The binder covers a largely hydrophobic surface of bacterial adenylosuccinate synthetase, made up of an exposed strand, the helices and strands beside it, and a loop bearing aromatic side chains. The starting design, an 83-residue minibinder, pairs a strand with the target's and lays a helix alongside.

Target: MATGSGLGPRYVDYVLGIIKAYSTRVGAGPFPTELFDETGEFLCKQGNEYGATTGRRRRTGWLDSVAIRRAVQINSLSGFCLTKLDVLDGLKEVKICVAYRMPDGREVTTTPLAADDWQGIEPIYETMPGWSESTFA

Starting binder: QNLNGRLFPLHIILVYDSDDDDDDKMPKPNGKVVREILRFARRLLKDIGFEKNAEISPLYASKKATAAEIARRADAIVERARQ

Structure prediction before any mutation:
């Protein structure tokens, strides 16, 4: 019963990544788009962003296209499933981080290589209209 | 960018909540909201370098669907499109 004959690399020609329409992080580490205001709390509550085992609140923030672009390159992703868009329902504005401002003033669209290089970077956002109504009635 | 000429599929997972008596029936999506979501998705594609070499497809799922079920449906859409 060698059923592996139908499961060769051809079924993985397309590697789809799964991402949320906003960013979260478990644990410590750099999170340039992290929100500490009412919007961050909204994302956490609406998205139920608590650890399944620990119950700890996950860090939340805006979607980070700089990080996603890097993830596509590193993982050789062929596409995405964009999820949890309903969590954004009701917001007047939504934002995507499109670049980072480095401490030396440079604007970059690449992620730092070393952990210490994340110090002091700031997100540069594109702000778009939100959708104040739900996707479904 | 996609230098190999392959399209970059972006599946927009739109989740609906079913009432207790009709778990599988999808309510009508709000077309105005879907258009704004598509604008958001197109901006993401632009930022990651796939604006002209991508295809955006909505995938409607109940809140009761598992992540594995959604992934299988997305894979099936891609597989069918490649033929």
């Amino acid at each position: 019963m060698a059923t592996g004959s139908g499961l060769g690399p051809r079924y993985v020609d397309y590697v789809l990544g799964i991402i949320k329409a906003y960013s979260t992080r478990v644990g410590a580490g750099p999170f340039p788009t992290e929100l500490f205001d009412e919007t961050g709390e909204f994302l956490c509550k609406q998205g139920n962003e608590y650890g399944a085992t620990t119950g700890r609140r996950r860090r939340t923030g805006w979607l980070d296209s700089v990080a996603i672009r890097r993830a596509v390159q590193i993982n050789s992703l062929s596409g995405f499933c964009l999820t949890k868009l309903d969590v954004l329902d009701g917001l007047k504005e939504v934002k995507i981080c499109v670049a980072y401002r480095m401490p030396d003033g440079r604007e970059v669209t690449t992620t730092p290589l070393a952990a210490d290089d994340w110090q002091g970077i700031e997100p540069i956002y594109e702000t778009m209209p939100g959708w104040s109504e739900s996707t479904f009635a | 960018q996609n230098l190999n000429g392959r399209l970059f599929p972006l599946h927009i997972i739109l989740v609906y909540d079913s009432d207790d008596d009709d778990d599988d029936k999808m309510p009508k999506p709000n077309g105005k909201v879907v258009r704004e979501i598509l604008r958001f998705a197109r901006r993401l594609l632009k930022d990651i370098g796939f604006e002209k070499n991508a295809e955006i497809s909505p995938l409607y799922a109940s809140k009761k669907a598992t992540a594995a079920e959604i992934a299988r449906r997305a894979d099936a859409i891609v597989e069918r499109a490649r033929q």

All structures and outcomes here are model predictions, not experimental findings. Each step swaps binder residues in the incumbent, the best design so far, and only swaps that improve on it are carried forward.

What is the predicted verdict on leucine 7 to proline?

Result: Neutral. Leu7, in the binder's first helix, only grazes target Ser78, and proline has no lasting contact. The salt bridge from binder Arg82 to target Asp13 also disappears, at no evident cost.

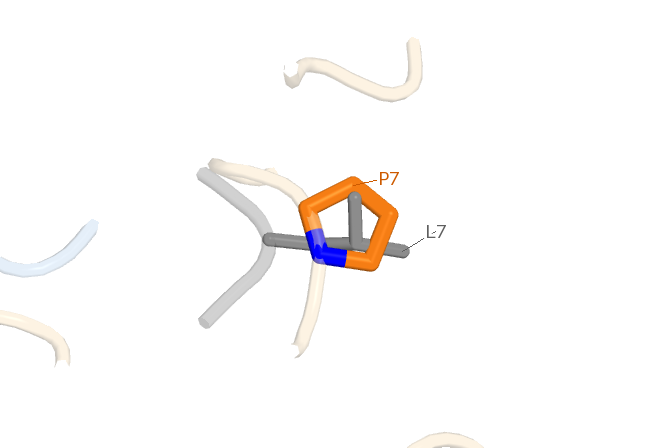
Leucine 7 to proline, old side chain gray and new orange, with no target residue (otherwise blue) near enough to draw. Only one of the repeated predictions is pictured each time, with dashes for its possible hydrogen bonds; only those that persist from model to model count as bonds in the text.

What is the predicted binding effect of phenylalanine 8 to asparagine with valine 33 to tryptophan?

Result: None. Loop position 8 lets go of target Ser78, Gly79 and Phe80, while helical Trp33 keeps target Trp131 and Thr135 but not Glu133 or Ser134. The binder shifts and its Leu10 picks up Ser78 and Gly79, perhaps compensating.

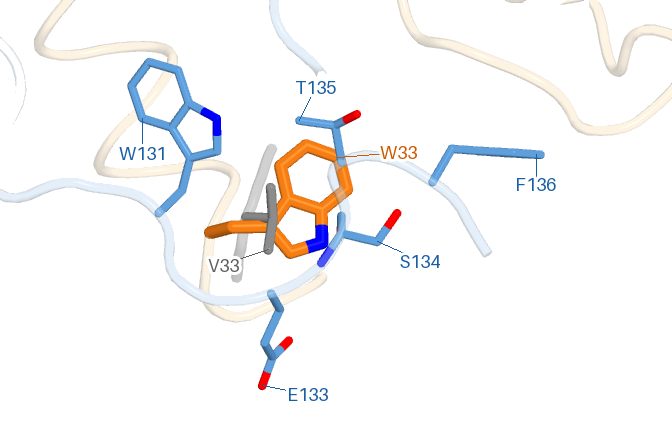
Valine 33 to tryptophan, with target Trp131, Glu133, Ser134 and Thr135.

Does aspartate 47 to glutamine with arginine 82 to proline improve modelled binding?

Result: No; it is neither better nor worse. In the second helix, Gln47 still touches target Ser65 and Val98 and adds a backbone hydrogen bond to Arg69. In the third, Pro82 gives up the salt bridge to target Asp13.

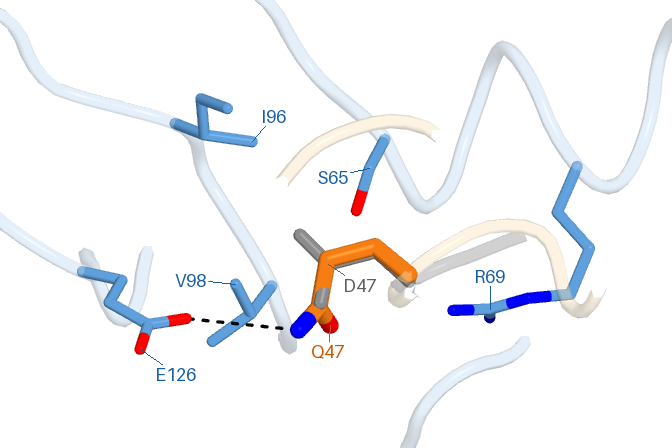
Aspartate 47 to glutamine, with target Ser65, Arg69 and Val98.

Is isoleucine 37 to valine predicted to be beneficial, detrimental or neutral?

Result: Beneficial, and the swap is kept. Both side chains reach from the second helix to target Leu85 and Trp131, so local contacts do not explain the gain. Elsewhere, binder Phe8 leaves target Ser78, Gly79 and Phe80, which gain binder His11, Leu10 and Ile12 respectively. This suggests that the paired strands slide into a new alignment.

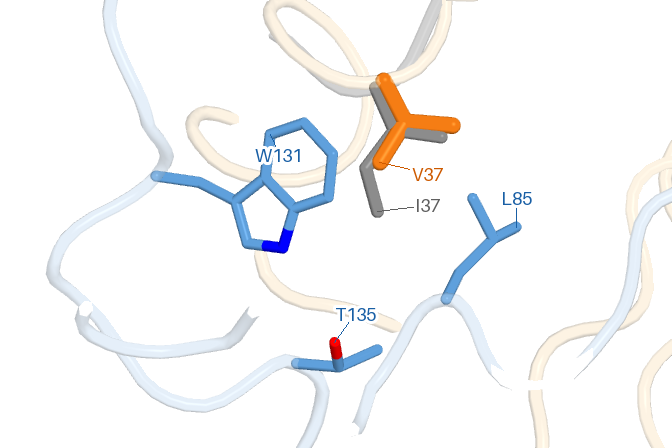
Isoleucine 37 to valine, with target Leu85, Trp131 and Thr135.

What is the computed verdict on isoleucine 48 to leucine with glutamate 79 to aspartate?

Result: Neutral. Ending the second helix, Leu48 retains target Ile68, Arg69 and Phe80 but loses Ser65. Asp79, in the third, gains a hydrogen bond to target Tyr14.

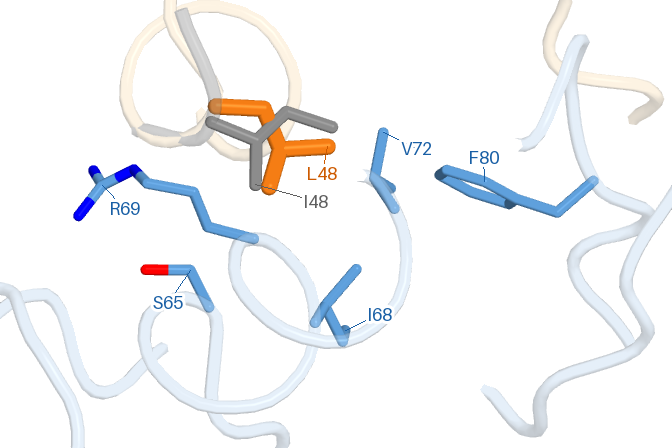
Isoleucine 48 to leucine, with target Ser65, Ile68, Arg69 and Phe80.

Briefly, what happens to predicted binding with valine 37 to tryptophan and valine 78 to tyrosine?

Result: A steep decline. Trp37 adds target Asp86 and Thr135, but binder Phe40 loses target Trp131, suggesting that the bulky ring crowds its neighbour. Tyr78, in the third helix, keeps target Tyr14 and loses Leu16. Either swap could be responsible.

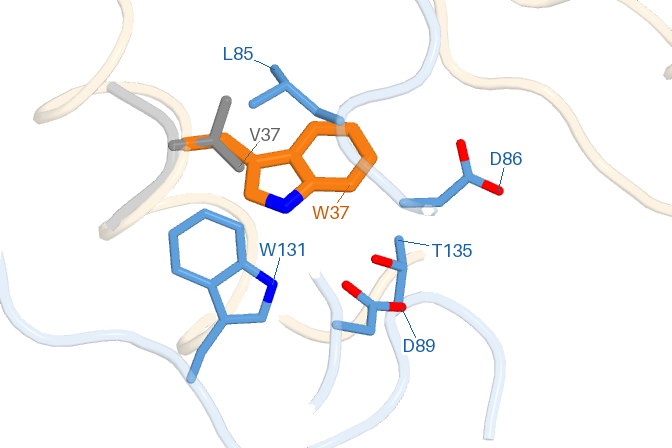
Valine 37 to tryptophan, with target Leu85, Asp86, Trp131 and Thr135.

Is phenylalanine 8 to glutamate expected to improve binding?

Result: No; predicted binding stays level. In the incumbent this loop position has already left the target, and glutamate stays away too, which probably explains why a charge is tolerated.

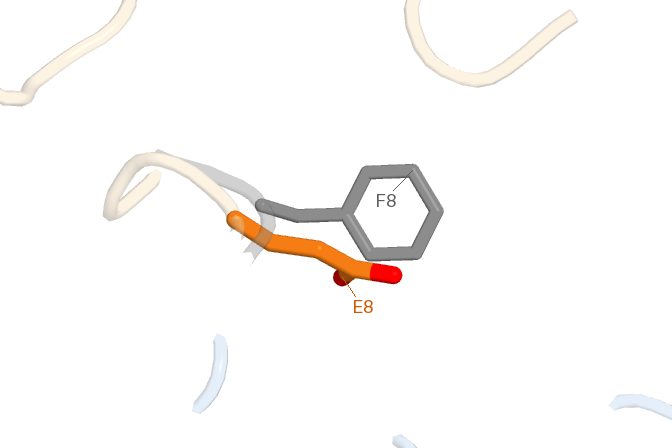
Phenylalanine 8 to glutamate, with no target residue near enough to draw.

Which predicted label fits isoleucine 12 to arginine with glutamate 79 to aspartate: beneficial, detrimental or neutral?

Result: Severely detrimental. Strand residue Ile12 rests on target Phe80, whereas arginine only brushes Tyr14. The binder moves, and its His11 and Ile13 lose backbone hydrogen bonds to the target strand. Asp79 makes no lasting contact and is tolerated in an earlier step, so the likelier cause is putting a charge at a hydrophobic site.

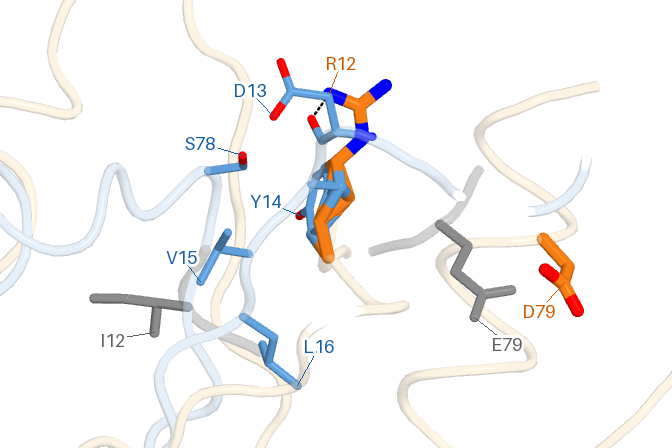
Isoleucine 12 to arginine and glutamate 79 to aspartate, the old binder overlaid on the new pose, with target Asp13, Tyr14 and Ser78.

What is the modelled verdict on asparagine 30 to arginine?

Result: Neutral. This loop position trades faint contact with target Glu133 and Thr135 for packing against Ala137 at the chain's end.

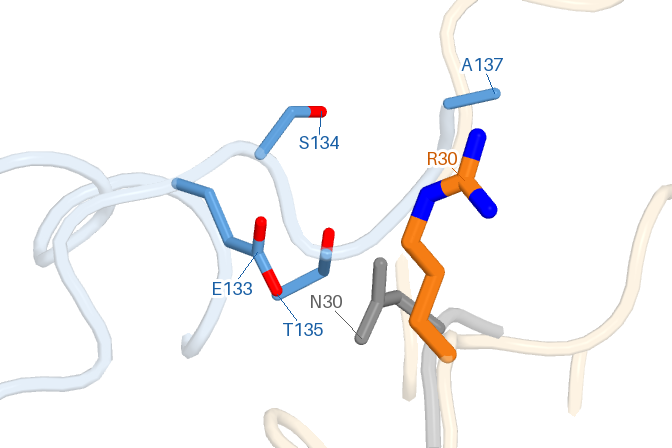
Asparagine 30 to arginine, with target Glu133, Thr135 and Ala137.

What verdict describes the predicted effect of serine 18 to aspartate with alanine 74 to valine?

Result: Decline. Strand position 18 has no stable contact either way. In the third helix, Ala74 skims target Tyr14, Leu16 and Cys81; valine settles against Cys81, which binder Val15 loses. Crowding is plausible, but the new charge may also matter.

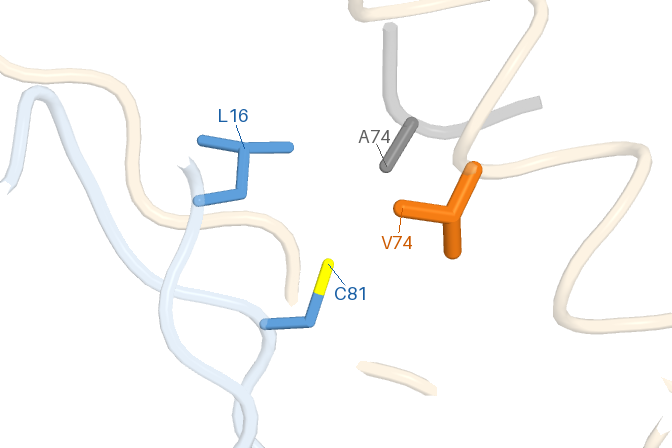
Alanine 74 to valine, with target Leu16 and Cys81.

Does asparagine 4 to leucine with aspartate 17 to glutamate improve predicted binding?

Result: Yes, an improvement, and both swaps join the incumbent. Leu4, in the first helix, meets target Gln73, where asparagine has no regular partner. On the strand, Glu17 hydrogen-bonds to the backbone of target Lys84, presumably through its longer reach, though it remains near the like-charged Asp86. This step cannot separate the two contributions.

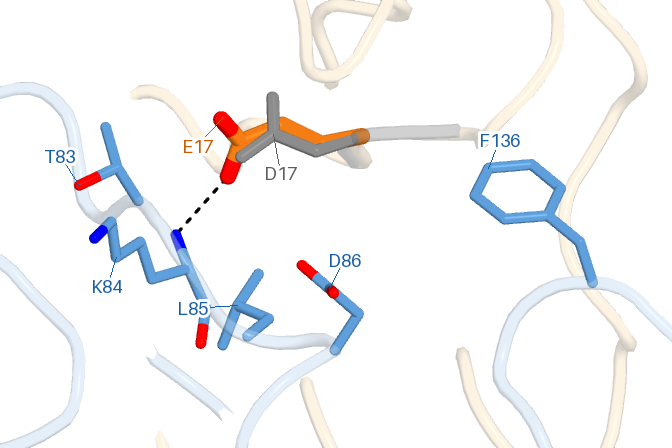
Aspartate 17 to glutamate, with target Lys84 and Asp86.

Is tyrosine 16 to aspartate with isoleucine 48 to leucine computed to be beneficial, detrimental or neutral?

Result: Strongly detrimental. Strand position 16 still touches target Phe136, and Leu48 again loses target Ser65, but the binder repositions and its His11 loses a backbone bond to target Ser78. Since Leu48 is tolerated earlier, suspicion falls on replacing an aromatic ring with a small acid.

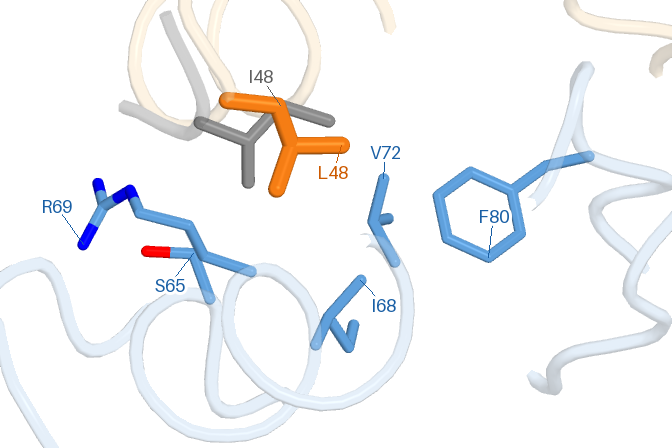
Isoleucine 48 to leucine, with target Ser65, Ile68, Arg69 and Phe80.

What is the predicted verdict on leucine 10 to phenylalanine with tyrosine 60 to valine?

Result: Beneficial, and both are carried forward. Strand residue Leu10 touches target Ser78 and Gly79; the broader phenylalanine also covers Val72, Leu77 and Phe80. Val60, on the binder's second strand, meets target Phe136, which Tyr60 no longer holds. Either swap may help by burying hydrophobic surface.

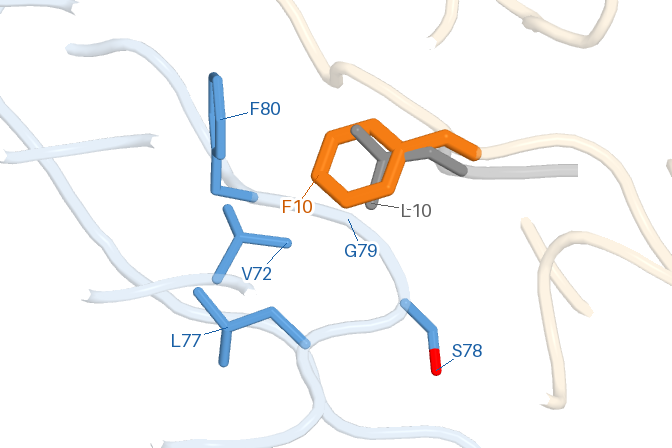
Leucine 10 to phenylalanine, with target Val72, Leu77 and Phe80.

What is the modelled consequence of leucine 3 to phenylalanine with lysine 28 to proline?

Result: None. Before and after, helical position 3 stays clear of the target and loop position 28 merely grazes target Phe136.

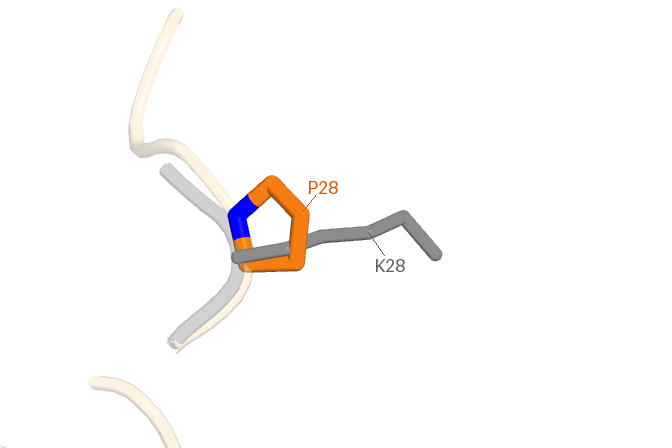
Lysine 28 to proline, with no target residue near enough to draw.

Does leucine 3 to phenylalanine with aspartate 47 to tyrosine improve computed binding?

Result: No; it is about the same. Position 3 again stays clear. Tyr47 exchanges target Ser65 for packing and a hydrogen bond with Glu126, while binder Arg43 loses target Ile96, so gains and losses may cancel.

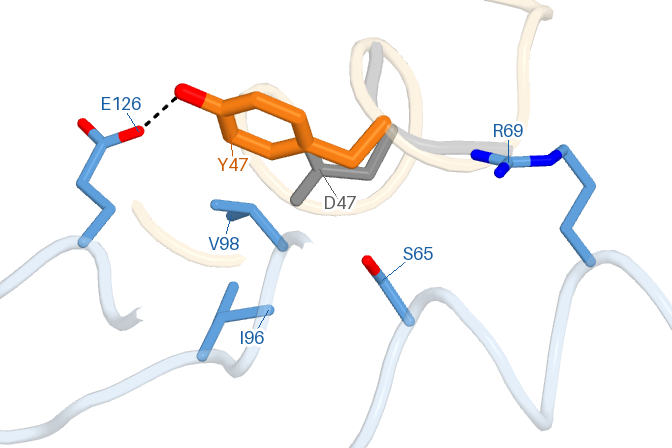
Aspartate 47 to tyrosine, with target Ser65, Val98 and Glu126.

Beneficial, detrimental or neutral: what is the prediction for isoleucine 12 to tryptophan with proline 27 to isoleucine?

Result: Detrimental. Trp12 touches target Leu82 as well as Phe80, but binder Phe10 and Leu14 lose target Leu77 and Leu85 respectively. Loop position 27 keeps target Phe136. The large ring may disturb the strand, though losing proline's rigidity could also hurt.

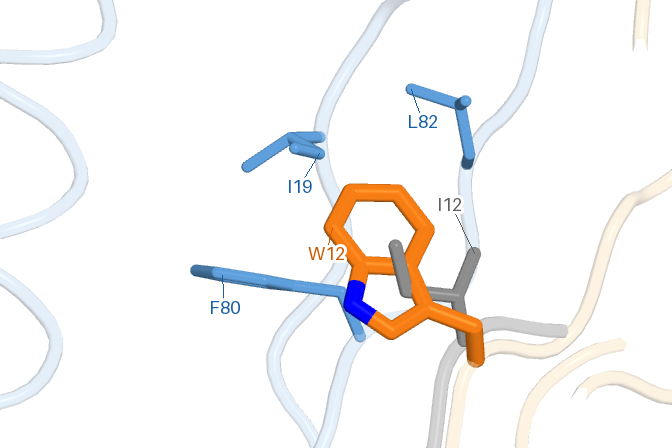
Isoleucine 12 to tryptophan, with target Ile19, Phe80 and Leu82.

What is the computed verdict on histidine 11 to isoleucine with valine 15 to threonine?

Result: Detrimental, by a wide margin. Both strand positions keep their backbone hydrogen bonds. Thr15 still lies against target Cys81 but loses valine's packing with Leu82 and Thr83, and binder Glu17 loses its bond to target Lys84. A hydroxyl may suit this snug site poorly, although a role for Ile11 cannot be excluded.

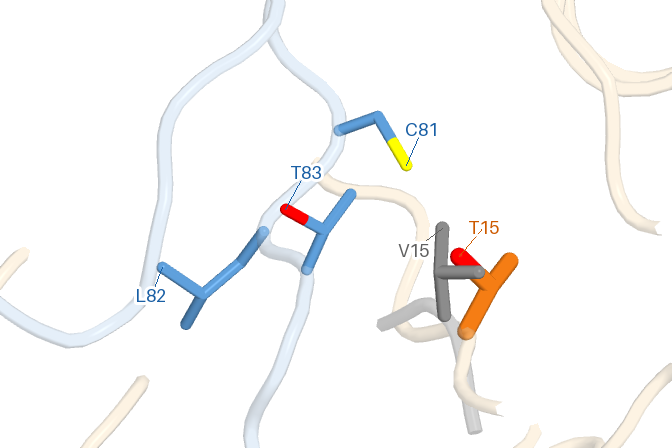
Valine 15 to threonine, with target Cys81, Leu82 and Thr83.

What change in binding is expected from glutamate 36 to glycine with aspartate 47 to tyrosine?

Result: None. Helical Gly36 gives up most of glutamate's contact with target Trp131. Tyr47 again bonds to target Glu126, perhaps offsetting the packing that binder Arg43 loses there and at Ile96.

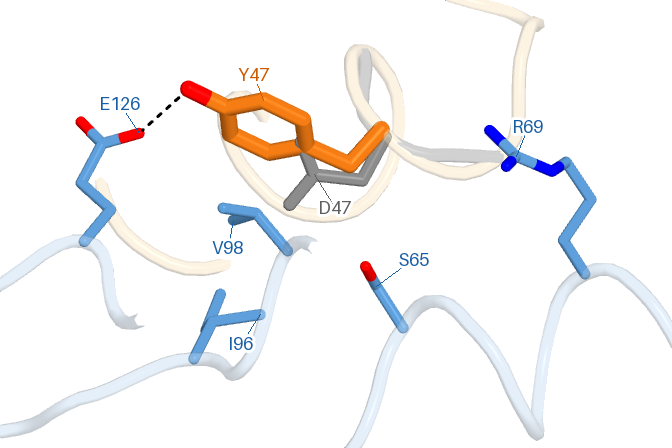
Aspartate 47 to tyrosine, with target Ile96, Val98 and Glu126.

The best design overall combines asparagine 4 to leucine, leucine 10 to phenylalanine, aspartate 17 to glutamate, isoleucine 37 to valine and tyrosine 60 to valine. It is predicted to bind far better than the start, with a confidently modelled interface.

Final binder: QNLLGRLFPFHIILVYESDDDDDDKMPKPNGKVVREVLRFARRLLKDIGFEKNAEISPLVASKKATAAEIARRADAIVERARQ

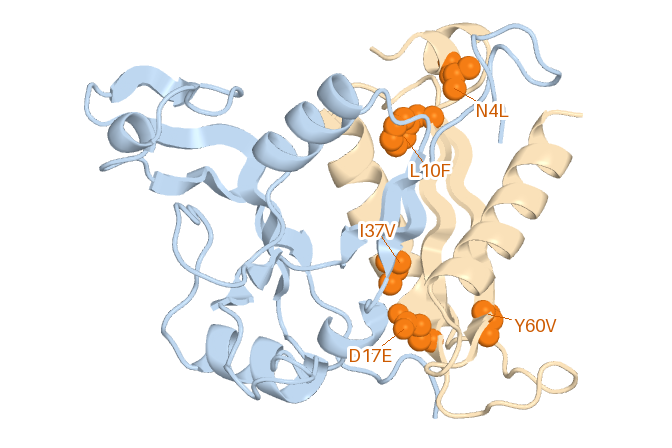
The final complex, target pale blue and binder pale orange, with side chains that differ from the start as orange spheres.

What does this target want from a binder?

The predictions favor a strand whose positions 11, 13 and 15 pair by backbone with target Ser78, Phe80 and Leu82. Along it they favor an aromatic ring at 10, modest hydrophobic side chains at 12 and 15, tyrosine at 16 beside target Phe136, and glutamate at 17 reaching the backbone of target Lys84. On the adjoining helix, a small valine at 37 suits target Leu85 and Trp131, while binder Phe40, Leu44 and Ile48 cover the neighbouring hydrophobic patch.

Binder positions 3, 7, 8, 28, 30 and 47 tolerate the swaps tried. The predictions disfavor designs with tryptophan at 12 or 37, a charge at 12 or 16, a polar group at 15, or extra bulk at 74, though each of these warnings is inferred from paired swaps.